Substitutions in a minibinder against a Reichenbachiella response regulator receiver domain

The starting design is a 75-residue minibinder that lays its third and fourth helices against a response regulator receiver domain-containing protein from Reichenbachiella. All structures here are predicted, and each binding outcome is computed from the modelled interface rather than measured.

Target sequence: MTVLYVDDESIPRIIFEKIFDPKYSIMMADSGQEALKKLTQIKDDFIVIISDMRMPGMDGVDFIQEARAKYNNIECFILTSMDGEPKIQQAVEDSLISKVFHKPLNAAEVEAAIEAAVSRVA

Starting design: MSRRNIRAIERIIRREAGRGSKPVEIGEEVVEYMLRQGLTKSDYQYVYNALRKVLKNDKRAEEALLAVVKIMEAQ

Structure prediction before any mutation:
């Protein structure tokens, strides 16, 4: 299983890696477009996607919509700093996103969500 | 991370910034507190949030956080 973390800011990517490596196999992307390209390179049968919402060009929900159109064995999560975003709420209602994480990222919450996703496909 | 630890880290950052400490020196003092309280890499995002909040300068906050990471990994 691979965790694909998508965030346009370098420090959040560094922090994520420091917290979760080597427990999870982690791949990083700095945009939705790069993330879509990296998805073509992942050979694992199950992928956990954790994406920041606010990114230049393609936001996290747009990215996840496009990813789900091409991949059916993915579990998707959004990180946000804001409450009550209608686009995120709609994505949850549409089952595009399993859970929304609020910043600052809580490592235990993320681990629990990843482990729950892994258990569902086992 | 507890509210008590967050407030203490913010106080440390504020004190050091008021002294004119460089971001690396701010990071050193934050690590000293983290080690005393048993805080770990799992707390880095909270530390980064505190640095950004108090310093109000993304470049200084990034530099201080990278110092925290480097020093903590050297432990």
């Amino acid at each position: 299983m691979t965790v694909l973390y998508v965030d346009d800011e370098s420090i959040p990517r560094i922090i994520f890696e420091k917290i979760f490596d080597p427990k999870y196999s982690i791949m990083m992307a700095d945009s939705g477009q790069e993330a879509l390209k990296k998805l073509t390179q992942i050979k694992d049968d199950f992928i956990v996607i954790i994406s920041d919402m606010r990114m230049p060009g393609m936001d996290g929900v747009d990215f996840i919509q496009e990813a789900r159109a091409k991949y059916n064995n993915i579990e998707c999560f959004i990180l946000t700093s804001m409450d009550g975003e209608p686009k995120i709420q709609q994505a949850v209602e549409d089952s595009l996103i399993s859970k929304v994480f609020h910043k600052p990222l809580n490592a235990a919450e993320v681990e629990a969500a990843i482990e729950a996703a892994v258990s569902r496909v086992a | 991370m507890s509210r008590r630890n967050i407030r203490a880290i913010e106080r440390i950052i504020r004190r050091e910034a008021g002294r004119g400490s460089k971001p690396v020196e701010i990071g050193e003092e934050v690590v000293e507190y983290m080690l005393r309280q048993g805080l770990t890499k799992s707390d880095y995002q909270y530390v980064y949030n505190a640095l950004r909040k108090v310093l109000k300068n993304d470049k200084r906050a990034e530099e201080a956080l990278l110092a925290v990471v480097k020093i903590m990994e050297a432990q």

On binder helix 3, K41 and Y44 sit beside target K18, Y48 covers target I11 and I15, and Q45 and Y46 meet the target loop running from P104 to N106. On helix 4, E62, L65 and L66 gather around target I11, while V69 and E73 lie against target K18. Each design below makes one substitution in the template, meaning the best binder so far, which at first is the starting design.

As long as V69I is included, the binder is predicted to outbind the template by a wide margin. Valine at this helix 4 position rests against target K18, and isoleucine keeps the same partner. Its extra carbon may fit more snugly along the hydrocarbon part of the lysine, although no new contact accounts for so large a gain. V69I is carried forward.

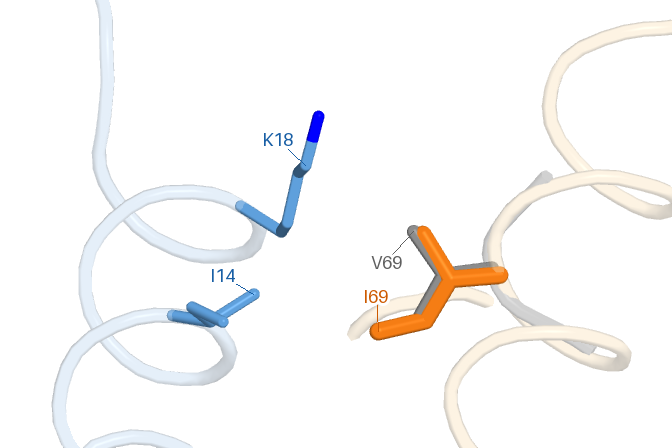
V69I is shown near target I14 and K18, with the old side chain in gray, the new one in orange and target residues in blue. These views use one predicted model apiece and draw its polar contacts as dashes; the text goes by what most predictions agree on, which may be fewer bonds.

According to the prediction, the Y46A variant binds the target far worse than the template. In the template, this helix 3 tyrosine leans on target P104, and alanine still touches that residue. An aromatic ring offers proline a much broader face than a methyl group does, which probably explains the loss. The template keeps Y46.

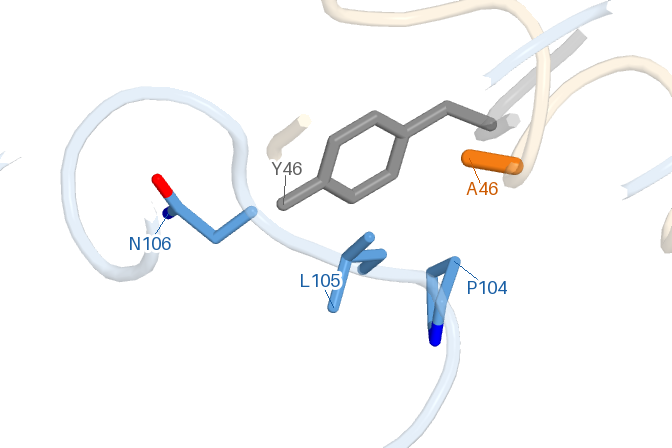
Y46A is shown beside target P104, L105 and N106.

If the binder is given S42V, it is expected to bind much more weakly. The helix 3 serine only grazes target I19 and A107, and with valine the binder cannot be placed reliably on the target. Valine branches next to the backbone and may be awkward at this point in the helix, but there are no dependable contacts to test that idea. The substitution is dropped.

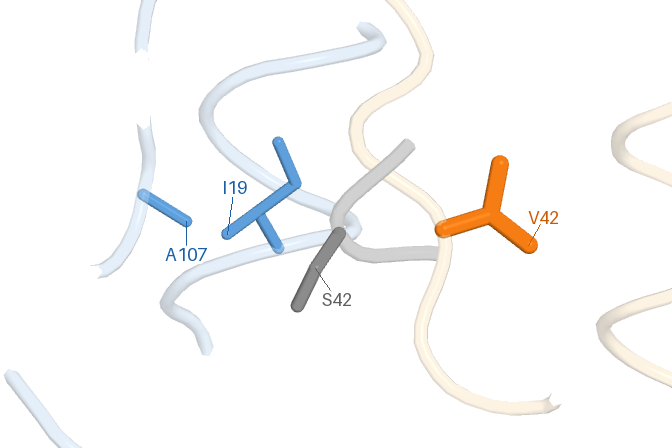
S42V is laid onto the template's pose, near target I19 and A107.

With S42M included, the binder is predicted to outperform the template. Where serine hardly reaches target I19 and A107, methionine settles against both. A long, flexible side chain appears able to span the gap to this nonpolar patch without putting bulk beside the backbone. S42M enters the template.

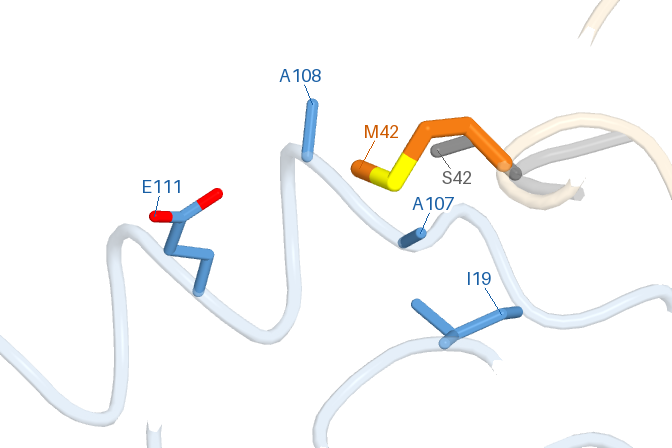
S42M is shown with target I19, A107, A108 and E111.

The prediction has the M42R variant binding better than the methionine-bearing template. Arginine gives up the contact with target I19, stays against target A107 and forms a salt bridge with target E111. Its long stem seems to preserve some of the packing while its positive tip pairs with the acid. R42 replaces methionine in the template, and in this model binder K41 also gains packing against target K18.

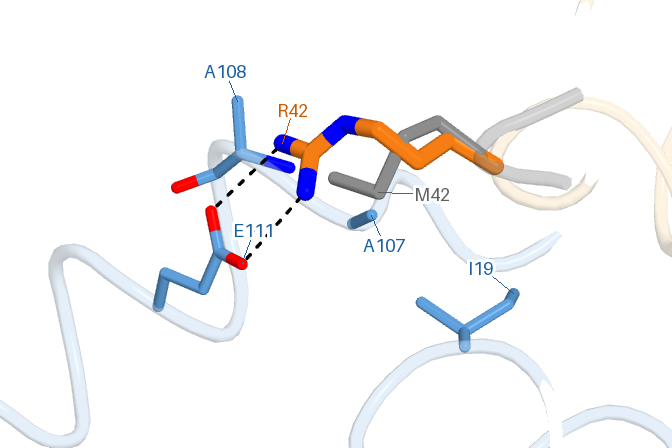
M42R is shown with target I19, A107, A108 and E111.

Given L65K, the binder is expected to bind far worse. The helix 4 leucine lies against target I15 in the template, whereas the lysine variant yields no trustworthy arrangement of the complex. A plausible cause is the cost of pressing a charged group, which is better off in water, against a hydrophobic surface. L65 stays.

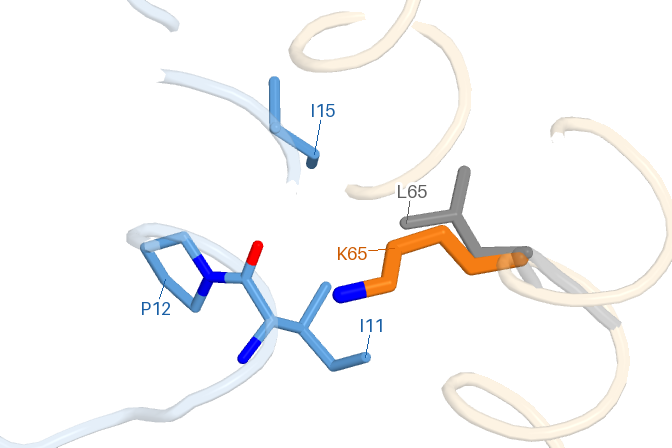
L65K is superimposed on the template's pose, with target I11, P12 and I15.

When E62M is included, the binder is predicted to underperform the template. Glutamate and methionine both touch target I11 from helix 4. A nonpolar side chain might seem the better neighbor for isoleucine, but it picks up no further partner, and the contacts do not explain the decline. E62 is retained.

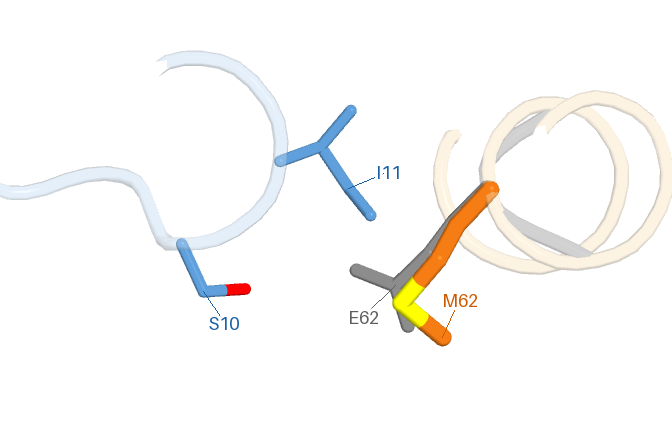
E62M is shown next to target S10 and I11.

By the prediction, the Y48N variant binds much less well than the template. The helix 3 tyrosine spans target I11 and I15, while asparagine reaches only I15. Elsewhere, binder K41 gains a hydrogen bond to the backbone of target D21, and binder Y46 loses its hydrogen bond to target N106. The small polar amide probably leaves too much of the hydrophobic patch uncovered. Y48 remains in place.

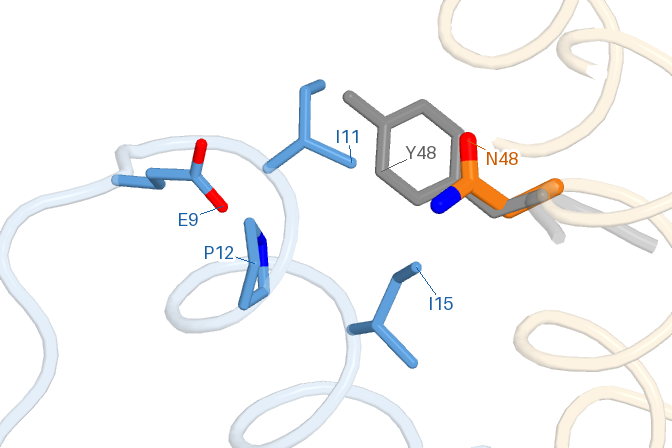
Y48N is shown among target E9, I11, P12 and I15.

If the binder receives Y44K, its predicted binding falls sharply. The tyrosine on helix 3 fits against target I15 and K18, and the variant has no reliably modelled position on the target. Lysine removes the aromatic surface and would bring a positive charge near target K18, so both poorer packing and repulsion may contribute. The template keeps Y44.

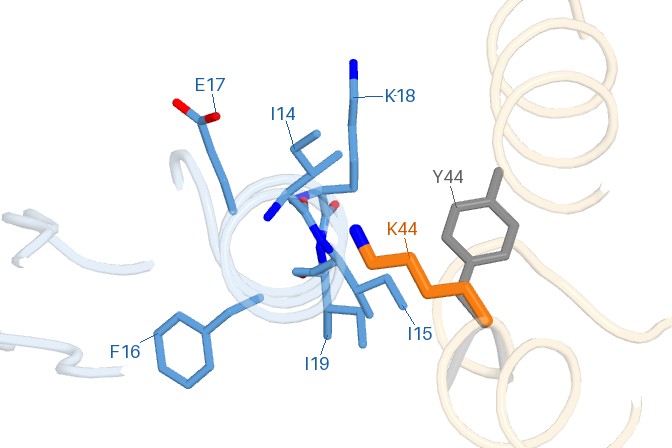
Y44K is laid onto the template's pose, alongside target residues I14 through I19.

As long as R42D is present, the binder is expected to fall far short of the template. Aspartate still touches target A107, but the salt bridge with target E111 is gone, and binder K41 no longer packs against target K18. A short, negative side chain is presumably a poor match for a glutamate neighbor, consistent with the preference here for the longer methionine and, above it, arginine. R42 stays.

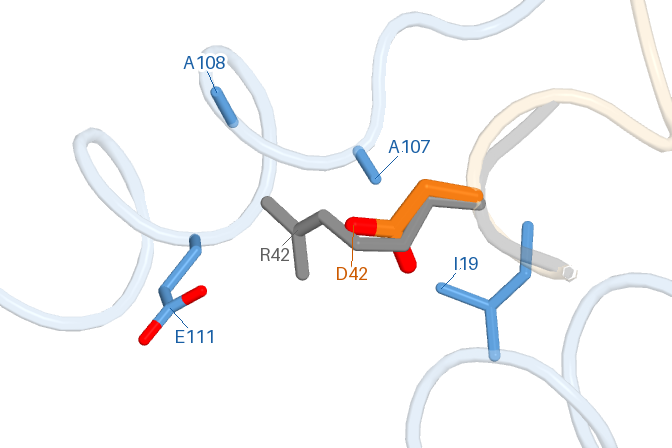
R42D is shown with target I19, A107, A108 and E111.

According to the prediction, the E73N variant binds far more weakly than the template. The helix 4 glutamate both lies against target K18 and forms a salt bridge with it. Asparagine, shorter and neutral, only brushes the lysine. The loss could reflect the missing charge, the shorter reach or both, and the substitution is set aside.

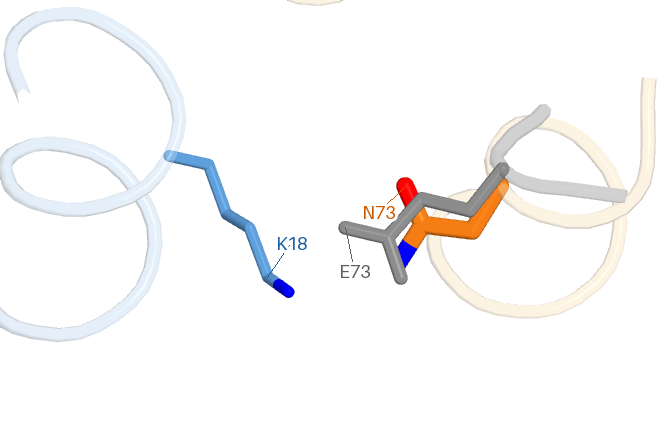
E73N is shown opposite target K18.

If the binder is given Y46W, it is predicted to bind worse. In the current template, the tyrosine rests on target P104 and hydrogen bonds to target N106. Tryptophan keeps the proline contact but lacks the hydrogen bond. The penalty is milder than that of alanine in an earlier template, suggesting that a ring does much of the work and that tyrosine adds a useful polar contact. Y46 is retained.

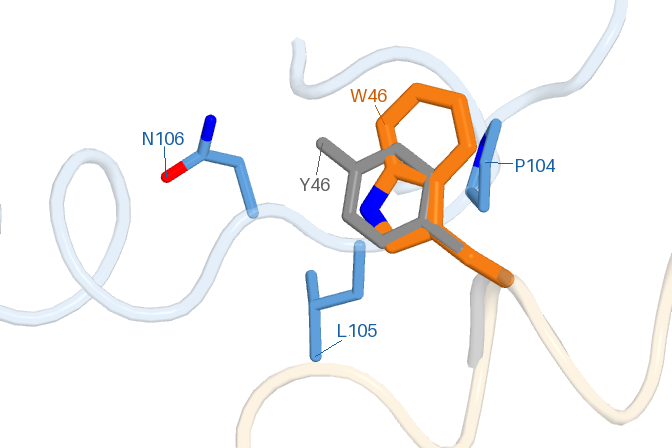
Y46W is shown beside target P104, L105 and N106.

With L66I included, the binder is expected to trail the template. Both isomers contact target I11 from helix 4, so the contacts offer no clear explanation. Moving the branch closer to the backbone may alter the fit or make the helix less favorable. The template keeps L66.

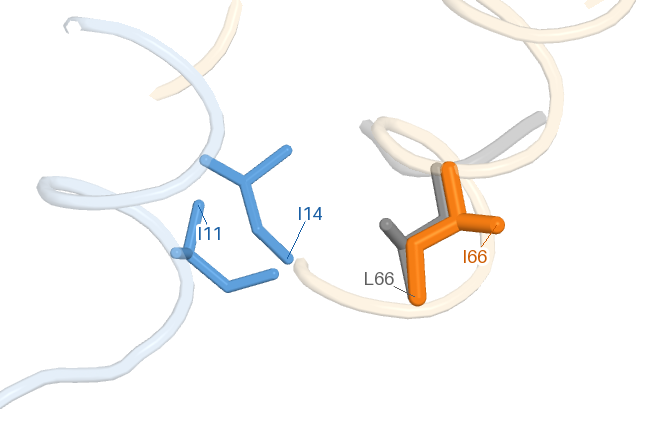
L66I is shown near target I11 and I14.

The computed binding of the E73L variant is far worse than that of the template. Leucine cannot form the glutamate's salt bridge with target K18 and scarcely meets that residue at all. Since a nonpolar replacement fares badly just as a neutral polar one does, the negative charge looks like the important feature. Leucine is not adopted.

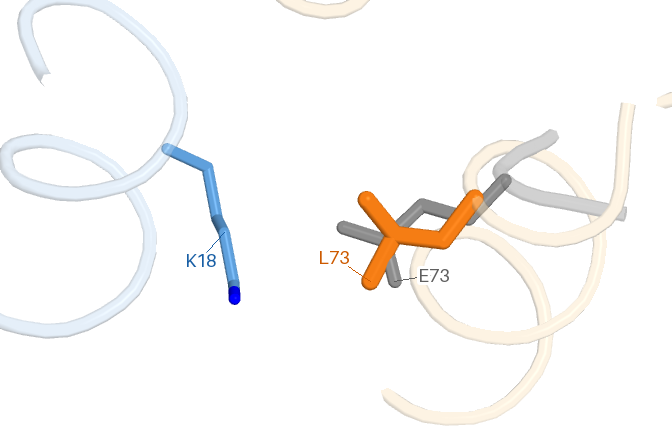
E73L is shown opposite target K18.

Given E73R, the binder is predicted to bind much worse. The salt bridge gives way to a positive charge close to target K18, where the two probably repel. Arginine has ample length, so reach alone does not appear to be enough at this position. E73 stays in the template.

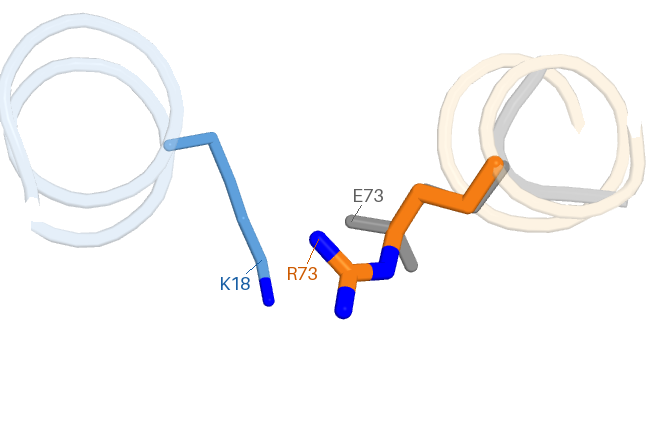
E73R is shown opposite target K18.

When K41W is included, the binder is expected to underperform the template by a large margin. The helix 3 lysine lies along target K18 and I19 and donates a hydrogen bond to the backbone of K18. With tryptophan, the prediction finds no convincing placement for the binder. The rigid, bulky ring may be unable to follow the path of the slender lysine, though that remains conjecture. K41 is kept.

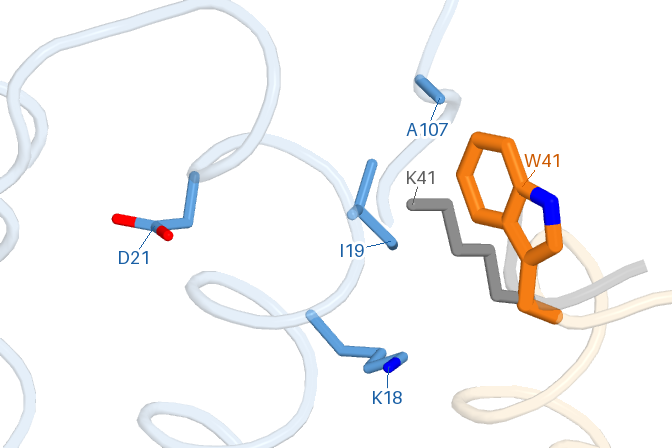
K41W is superimposed on the template's pose, with target K18, I19, D21 and A107.

According to the prediction, the Q45S variant binds the target far better than the template. Glutamine on helix 3 contacts target I15, P104 and L105. Serine lets go of I15, keeps the loop contacts and adds a hydrogen bond to the backbone of target L105. Binder N49 also comes to rest on target P104, while binder K41 loses its contact with target I19. The smaller side chain may let helix 3 seat more closely against the loop. Q45S is carried forward.

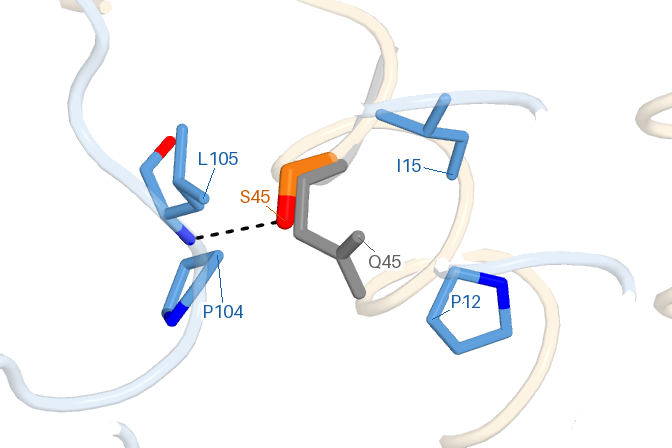
Q45S is shown with target P12, I15, P104 and L105.

If this updated template is given Y48A, it is expected to bind far worse. Tyrosine covers target I11 and I15, whereas alanine makes only glancing contact with I15, and binder L65 loses its hold on target I11 as well. Together with the asparagine result, this suggests that the patch needs a large side chain with a broad nonpolar face. Y48 is retained.

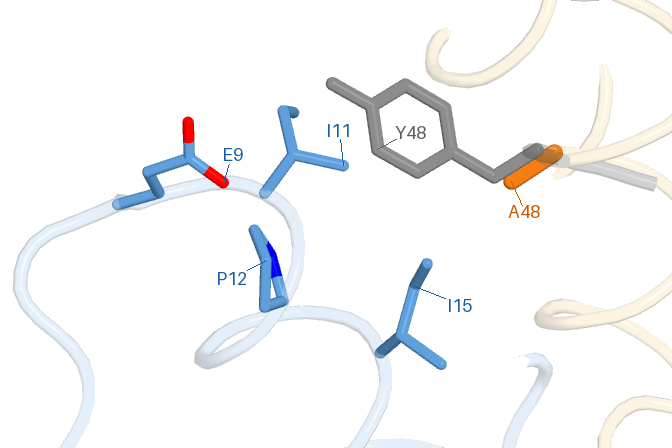
Y48A is shown among target E9, I11, P12 and I15.

The best design overall combines S42R, Q45S and V69I. It is predicted to bind far better than the starting design, and its interface is modelled with confidence.

Final design: MSRRNIRAIERIIRREAGRGSKPVEIGEEVVEYMLRQGLTKRDYSYVYNALRKVLKNDKRAEEALLAVIKIMEAQ

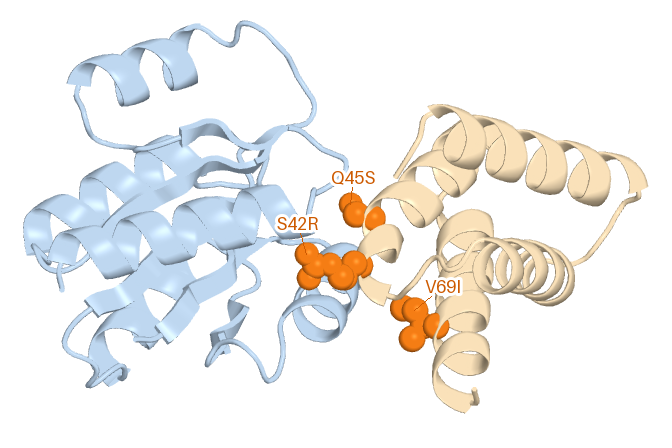
The final complex is shown with the target in pale blue, the binder in pale orange and the side chains that differ from the start (R42, S45 and I69) as orange spheres.

The predictions favor a binder that covers target I11 and I15 with aromatic and aliphatic side chains, supplied here by Y44, Y48, L65 and L66, with glutamate preferred to methionine at neighboring binder position 62. Around target K18, they favor lysine at binder position 41 for a backbone hydrogen bond, isoleucine at 69 for packing and glutamate at 73 for a salt bridge. The target loop from P104 to N106 is best matched by a small hydrogen-bonding serine at binder position 45 and a tyrosine at 46. Binder position 42 does best with a long, positive side chain that passes target A107 to reach target E111.

On the binder, the predictions argue against shrinking the rings at 46 or 48, placing lysine at 44 or 65, removing or reversing the charge at 73, and putting valine or aspartate at 42. Tryptophan is disfavored at both 41 and 46, and even the conservative change to isoleucine at 66 lowers predicted binding.